# Fitting a minibinder to prefoldin subunit 6

An exposed strand beside charged helices poses a mixed chemical problem: a partner must satisfy backbone hydrogen bonds, cover nonpolar side chains and accommodate charges that are costly to remove from water. Here that surface belongs to probable prefoldin subunit 6 from Cellia, and the partner is a 65-residue minibinder. All structures and binding outcomes below are computed predictions, not measurements.

Target sequence: MDKEVAVVQRKLEAELKNFQDSYREYTKLAQTQQQLDGQYFENKSILEELQMLKPTNTVYKLYGPVLVKQDLEESKQNVGKRIEYISKELKRCAENINQLEQKQDKHRANLQKLQQQYQSQKAMAK

Starting binder: SGVLTPEEQVPRILPRAIREARRRLRAAGAEDASPSAKRMLLRRVLREMARAQGIHAAFIDRQDF

Folding the sequences together gives this model.
Amino acid sequence: MDKEVAVVQRKLEAELKNFQDSYREYTKLAQTQQQLDGQYFENKSILEELQMLKPTNTVYKLYGPVLVKQDLEESKQNVGKRIEYISKELKRCAENINQLEQKQDKHRANLQKLQQQYQSQKAMAK
Amino acid sequence: SGVLTPEEQVPRILPRAIREARRRLRAAGAEDASPSAKRMLLRRVLREMARAQGIHAAFIDRQDF
């Protein structure tokens, strides 16, 4: 009966939309993770450079077209705090990505079940 | 006084360092590199030019979040 096939078809369409929405969210989180990884690497490189300086060496901060002298120890502390912040954000991203992967696995299983049901009901409908 | 301090000398190298960093990006075909990669290159060029003048320094970008 076409009515039963139509019900399964609507469930398929709804589940597919839910899967697509979850995938869009996943791609946004992956992009955020990539940006945070880049920032993490950059700040780690800066901290390593600062740690190699002697107390008598100088630090300059780029403010557009000018360089401004900075305190060495304060600079180390500020960069260290930034690295810690980025590390925490990276952990949150990883947790959210894991949750979305579990959600996508559930959607995928549901789609497989509905696809089989659709094909079975369509084969029986004349 | 006729002798430049490091604070006076280092700002004078920044325009040259920017031009040199842009030159290196063009030569490598990397003018569309990420902002992070470009900042890292500029910092490297600044270190090289400062060292050529006997100045041992680190260069950091603006760290606004």
């Amino acid at each position: 009966m076409d009515k039963e096939v139509a019900v399964v078809q609507r469930k398929l369409e709804a589940e597919l939309k839910n899967f697509q929405d979850s995938y869009r969210e996943y791609t946004k989180l992956a992009q955020t993770q990539q940006q945070l990884d880049g920032q993490y690497f950059e700040n780690k490189s800066i901290l390593e450079e600062l740690q190699m300086l002697k107390p008598t060496n100088t630090v300059y901060k780029l403010y557009g077209p000018v360089l401004v002298k900075q305190d060495l120890e304060e600079s180390k502390q500020n960069v260290g705090k930034r690295i810690e912040y980025i590390s925490k954000e990276l952990k949150r991203c990883a947790e959210n990505i894991n949750q979305l992967e579990q959600k996508q696995d559930k959607h995928r299983a549901n789609l497989q079940k509905l696809q089989q049901q659709y094909q079975s009901q369509k084969a029986m409908a004349k | 006084s006729g002798v430049l301090t490091p604070e006076e000398q280092v700002p004078r190298i920044l325009p040259r360092a920017i031009r040199e960093a842009r030159r290196r990006l063009r030569a490598a075909g990397a003018e569309d590199a990420s902002p992070s990669a470009k900042r890292m290159l500029l910092r490297r060029v600044l270190r090289e030019m400062a060292r050529a003048q006997g100045i041992h320094a680190a260069f950091i970008d603006r760290q606004d979040f």

Each candidate is built on, and compared with, the best design so far, called the template.

## P6E + I60W

For the P6E + I60W candidate, predicted affinity improves. In the binder's first helix, Pro6 only grazes target Tyr60, whereas Glu6 hydrogen-bonds to it and to Thr58. On the binder's strand, Trp60 preserves the backbone pairing and reaches target Ser75, Asn78, Val79 and Arg82. Either mutation could be responsible, and both enter the template.

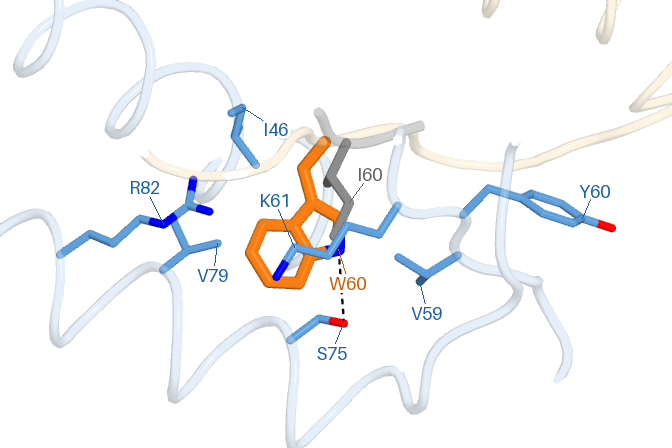
I60W near target Ile46, Ser75, Val79 and Arg82, with the old side chain gray, the new one orange and target residues blue. These views use one predicted model apiece and draw its polar contacts as dashes; the text counts only contacts that most of the models share.

## E6Y + R39K

Against the target, E6Y + R39K makes for a far worse predicted binder. It replaces the hydrogen-bonding Glu6 and the second helix's Arg39, which forms a salt bridge with target Glu42. The candidate cannot be placed reliably, so there are no new contacts to explain the drop.

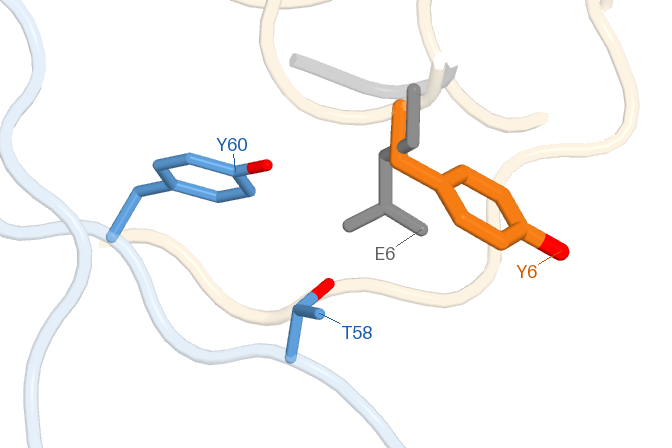
E6Y with target Thr58 and Tyr60.

## R43M + D61N

With R43M + D61N, predicted binding goes down. On the binder's second helix, Met43 trades arginine's contacts with target Glu42 and Ile46 for one with Leu62. In the binder's tail, Asn61 removes a negative charge near target Glu42 but loses a backbone hydrogen bond to Arg82. The lost polar contacts may outweigh any relief from repulsion.

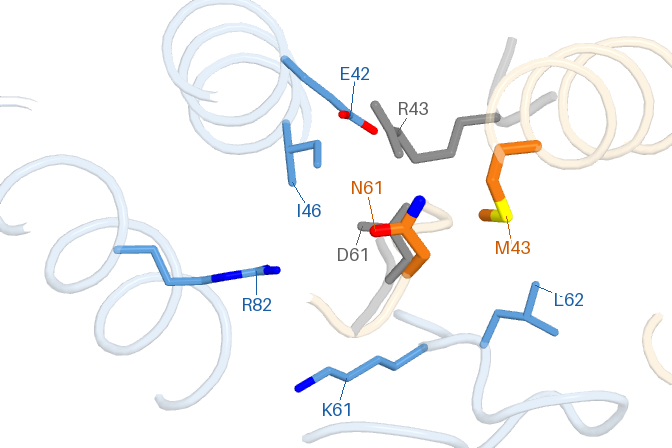
R43M and D61N with target Glu42, Ile46, Leu62 and Arg82.

## L14M + R39K

L14M + R39K is a predicted loss for binding. Met14, in the binder's first helix, keeps most of leucine's partners but loses target Val66. Binder Lys39 stays positive yet fails to hold target Glu42, perhaps because it lacks arginine's reach and broad hydrogen-bonding group. The two effects cannot be separated here.

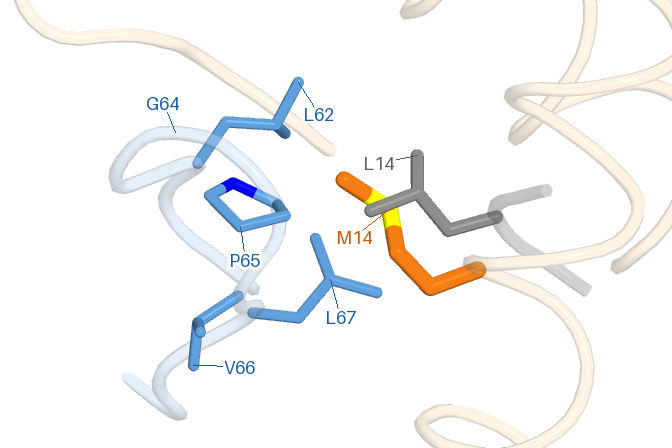
L14M with target Leu62, Pro65, Val66 and Leu67.

## E7D + M40Q

Compared with the template, E7D + M40Q is computed to weaken binding. The binder's first helix gains a salt bridge from Asp7 to target Lys69, while Gln40 on its second rests against target Glu42 as methionine does. Binder Arg39 and Trp60 lose some packing, but the contacts offer no clear explanation.

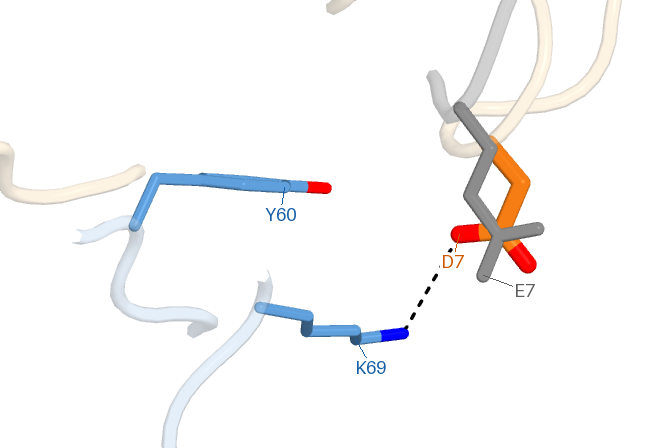
E7D with target Tyr60 and Lys69.

## P11N

For the P11N candidate, predicted affinity improves greatly. Pro11, in the binder's first helix, has no lasting contact with the target. Asn11 lies against target Leu67 and hydrogen-bonds to its backbone. An amide suits the exposed polar groups of a strand, and removing proline may also steady the helix. Asn11 joins Glu6 and Trp60 in the template.

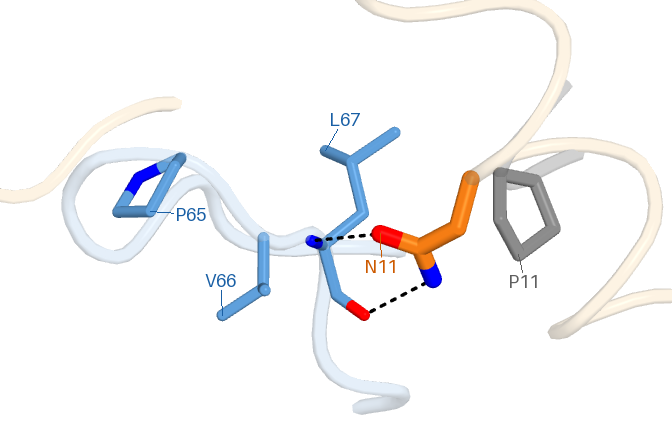
P11N with target Pro65, Val66 and Leu67.

## E6R + A58F

E6R + A58F makes for a much poorer binder in the prediction. Binder Arg6 gives up the hydrogen bonds to target Thr58 and Tyr60. On the binder's strand, Phe58 reaches target Ile46, Glu49 and Leu50 but loses alanine's contact with Leu53 and backbone bond to Thr58. The extra packing apparently cannot repay the lost hydrogen bonds.

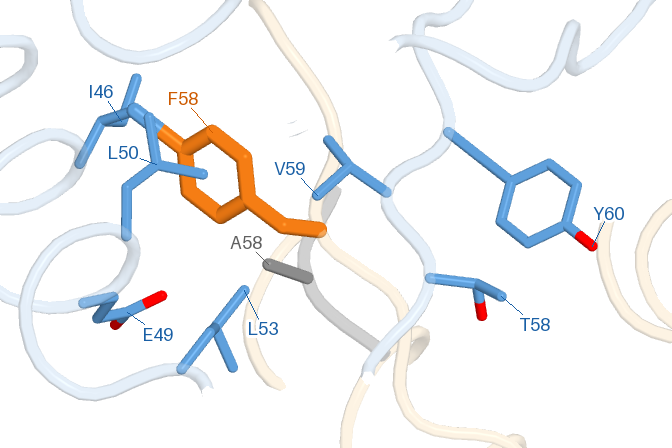
A58F with target Ile46, Glu49, Leu50, Leu53 and Thr58.

## S36Y + Q63W

Modelled binding goes down with S36Y + Q63W. Ser36 in the binder's second helix and Gln63 in its tail both hydrogen-bond to target Glu42, and neither replacement does. Trp63 adds contact with target Gln39 and Ile86, but leaving a carboxylate with fewer polar partners may cost more.

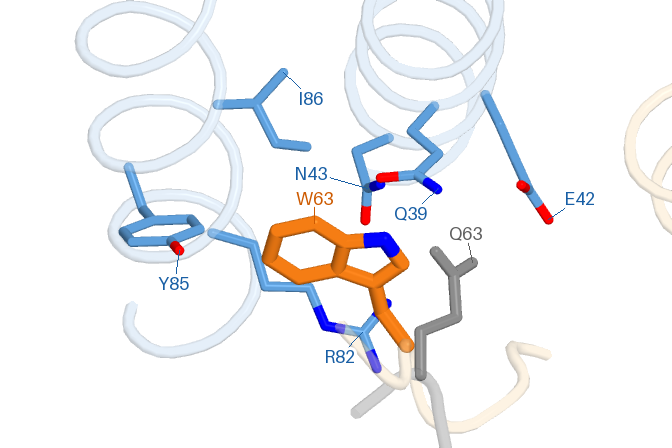
Q63W with target Gln39, Glu42, Arg82 and Ile86.

## V10M + W60I

V10M + W60I is predicted to be roughly binding-neutral. Met10, in the binder's first helix, covers target Tyr60 and Leu67 as valine does. Binder Ile60 gives up tryptophan's contacts with the target helices but retains the backbone pairing. The large ring therefore looks dispensable, unless methionine compensates. The template is unchanged.

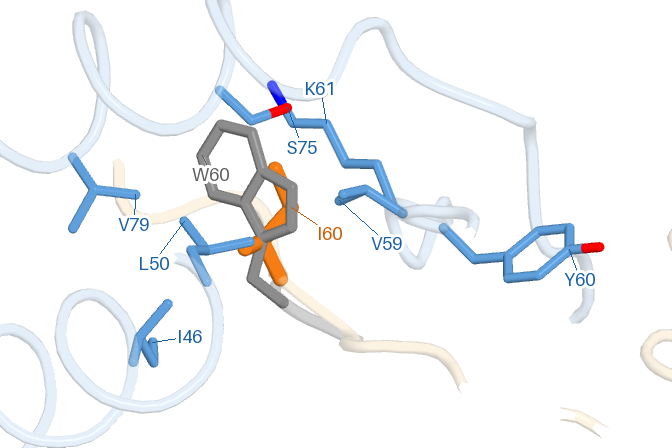
W60I with target Ile46, Val59, Lys61, Ser75 and Val79.

## R62D

Against the template, the computed outcome for R62D is essentially flat. In the binder's tail, Asp62 forms salt bridges with target Lys61 and Arg82, replacing a backbone bond to Leu62 and contact with Tyr63. These changes may cancel, and the template keeps Arg62.

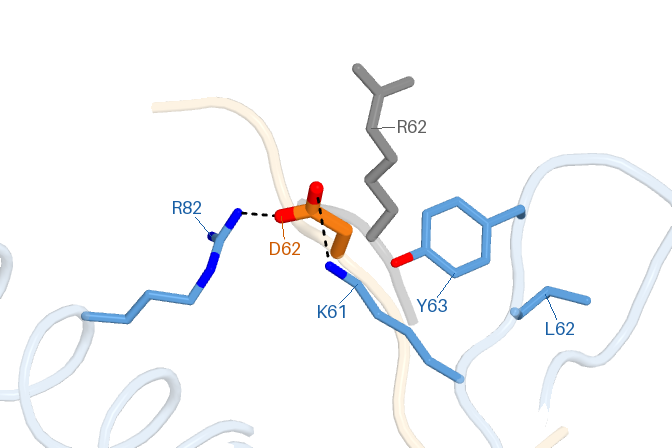
R62D with target Lys61, Leu62, Tyr63 and Arg82.

## R47N + Q63N

For the R47N + Q63N candidate, predicted affinity holds steady. On the binder's second helix, Asn47 meets target Glu49 with a hydrogen bond in place of a salt bridge. Binder Asn63 hydrogen-bonds to target Lys61 instead of Glu42. Keeping polar partners may explain the tolerance; neither mutation is carried forward.

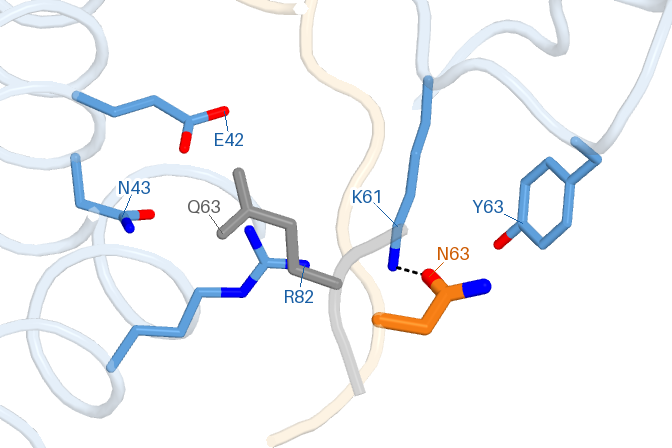
Q63N with target Glu42, Lys61 and Arg82.

## A57V

A57V is expected to make a worse binder. Both side chains on the binder's strand touch target Tyr60, so the local contacts do not explain the result. Elsewhere, binder Glu6 stops packing against that ring, and binder Arg43 shifts from target Ser45 and Glu49 to Glu42. Crowding by the branched valine is one possibility.

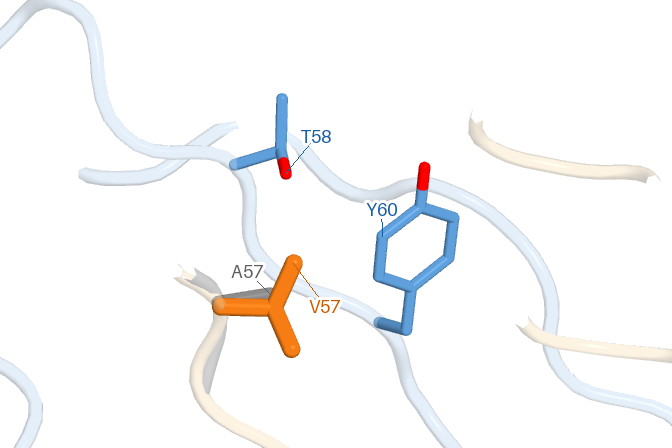
A57V with target Thr58 and Tyr60.

## R43E

With R43E, predicted binding falls sharply. The template's Arg43 hydrogen-bonds to target Ser45, lies against Ile46 and pairs with Glu49. Glutamate keeps none of these contacts, and its negative charge is probably repelled by target Glu42 and Glu49.

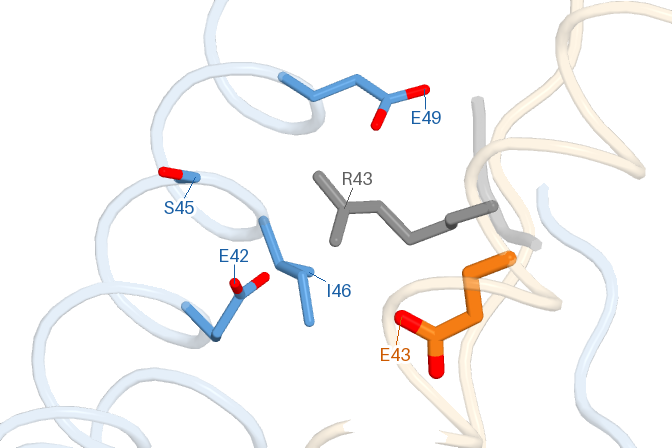
R43E with target Glu42, Ser45, Ile46 and Glu49.

## R43L

R43L is a large loss for modelled binding. Binder Leu43 only brushes target Ile46, and binder Arg39 loses its salt bridge to target Glu42. Since a neutral replacement also fares badly, avoiding repulsion seems insufficient: arginine's own polar contacts probably help seat this helix.

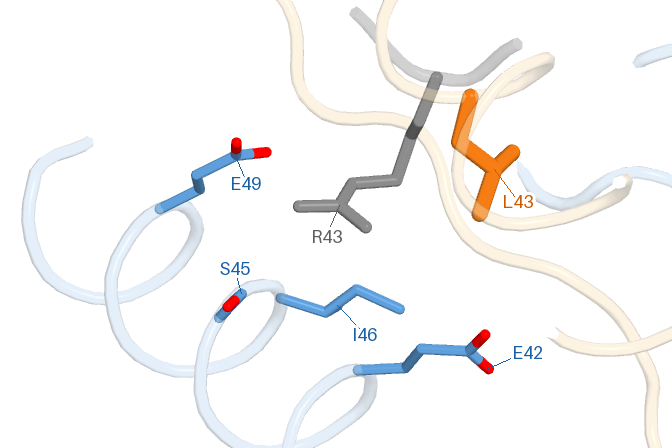
R43L with target Glu42, Ser45, Ile46 and Glu49.

## V10L

Computed binding for V10L is about level with the template. Binder Leu10 keeps target Tyr60 but releases Leu67, which binder Leu46 now touches. Binder Arg43 shifts to target Glu42 as it does with A57V, suggesting that this shift alone costs little. The template retains Val10.

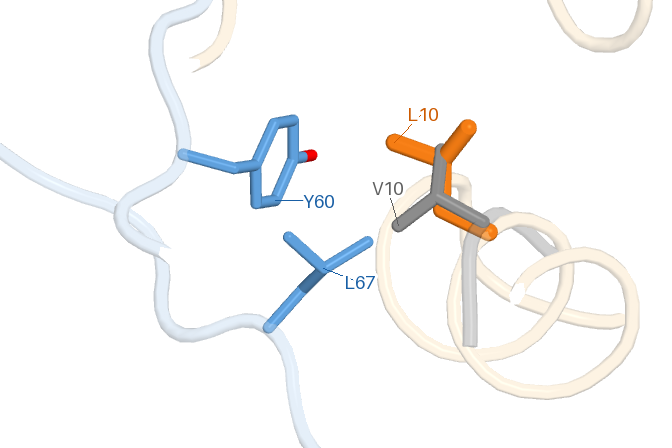
V10L with target Tyr60 and Leu67.

## W60I + D61V

For the W60I + D61V candidate, predicted affinity improves. Binder Ile60 keeps the strand paired and sits against target Val59 and Lys61. Binder Val61 still touches target Leu62 and, although it loses a backbone bond to Arg82, removes the negative charge near Glu42. Because W60I is neutral alongside V10M, valine is the likelier contributor, though no candidate isolates it. Both mutations are kept.

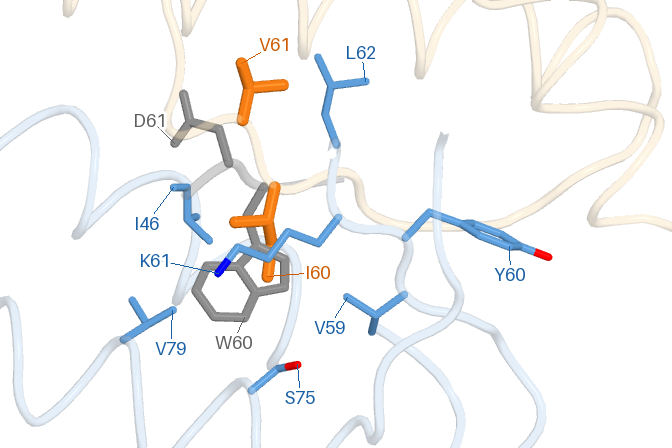
W60I and D61V with target Val59, Tyr60, Lys61 and Leu62.

## The final design: P6E + P11N + D61V

This last candidate is the best overall, with far better predicted binding than the start and a confidently modelled interface. Binder position 60 is back to isoleucine.

Final binder: SGVLTEEEQVNRILPRAIREARRRLRAAGAEDASPSAKRMLLRRVLREMARAQGIHAAFIVRQDF

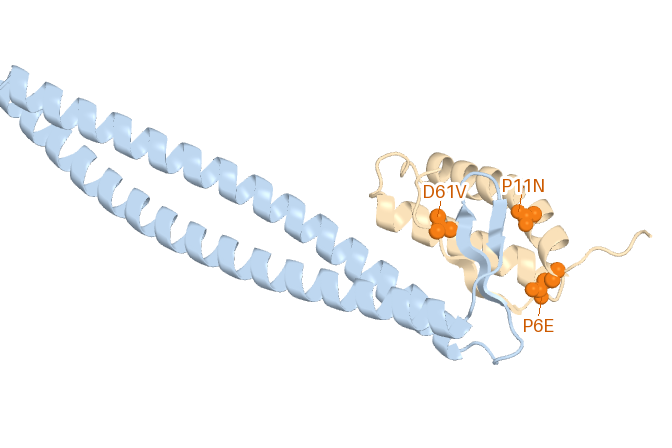
The final complex, with the target pale blue, the binder pale orange and side chains that differ from the start as orange spheres.

## What this target wants

The predictions favor a binder strand whose positions 58 and 60 pair with the backbone of target Thr58, Tyr60 and Leu62. Alanine suits binder positions 57 and 58, isoleucine suffices at 60, and nonpolar valine appears preferable to aspartate at 61.

On the binder's first helix, they favor Asn11 for the backbone of target Leu67, and Glu6 for target Thr58 and Tyr60. Nonpolar side chains at binder positions 10 and 14 cover the target's strands, with some freedom of size at 10.

On the binder's second helix, they favor hydrogen-bond donors and positive charge facing target Glu42 and Glu49. The evidence is strongest for binder Arg43; support for Ser36 and Arg39 comes only from paired mutations.

The predictions disfavor acidic or nonpolar replacements at binder position 43, extra bulk at 57, and aromatic substitutions that sacrifice existing hydrogen bonds.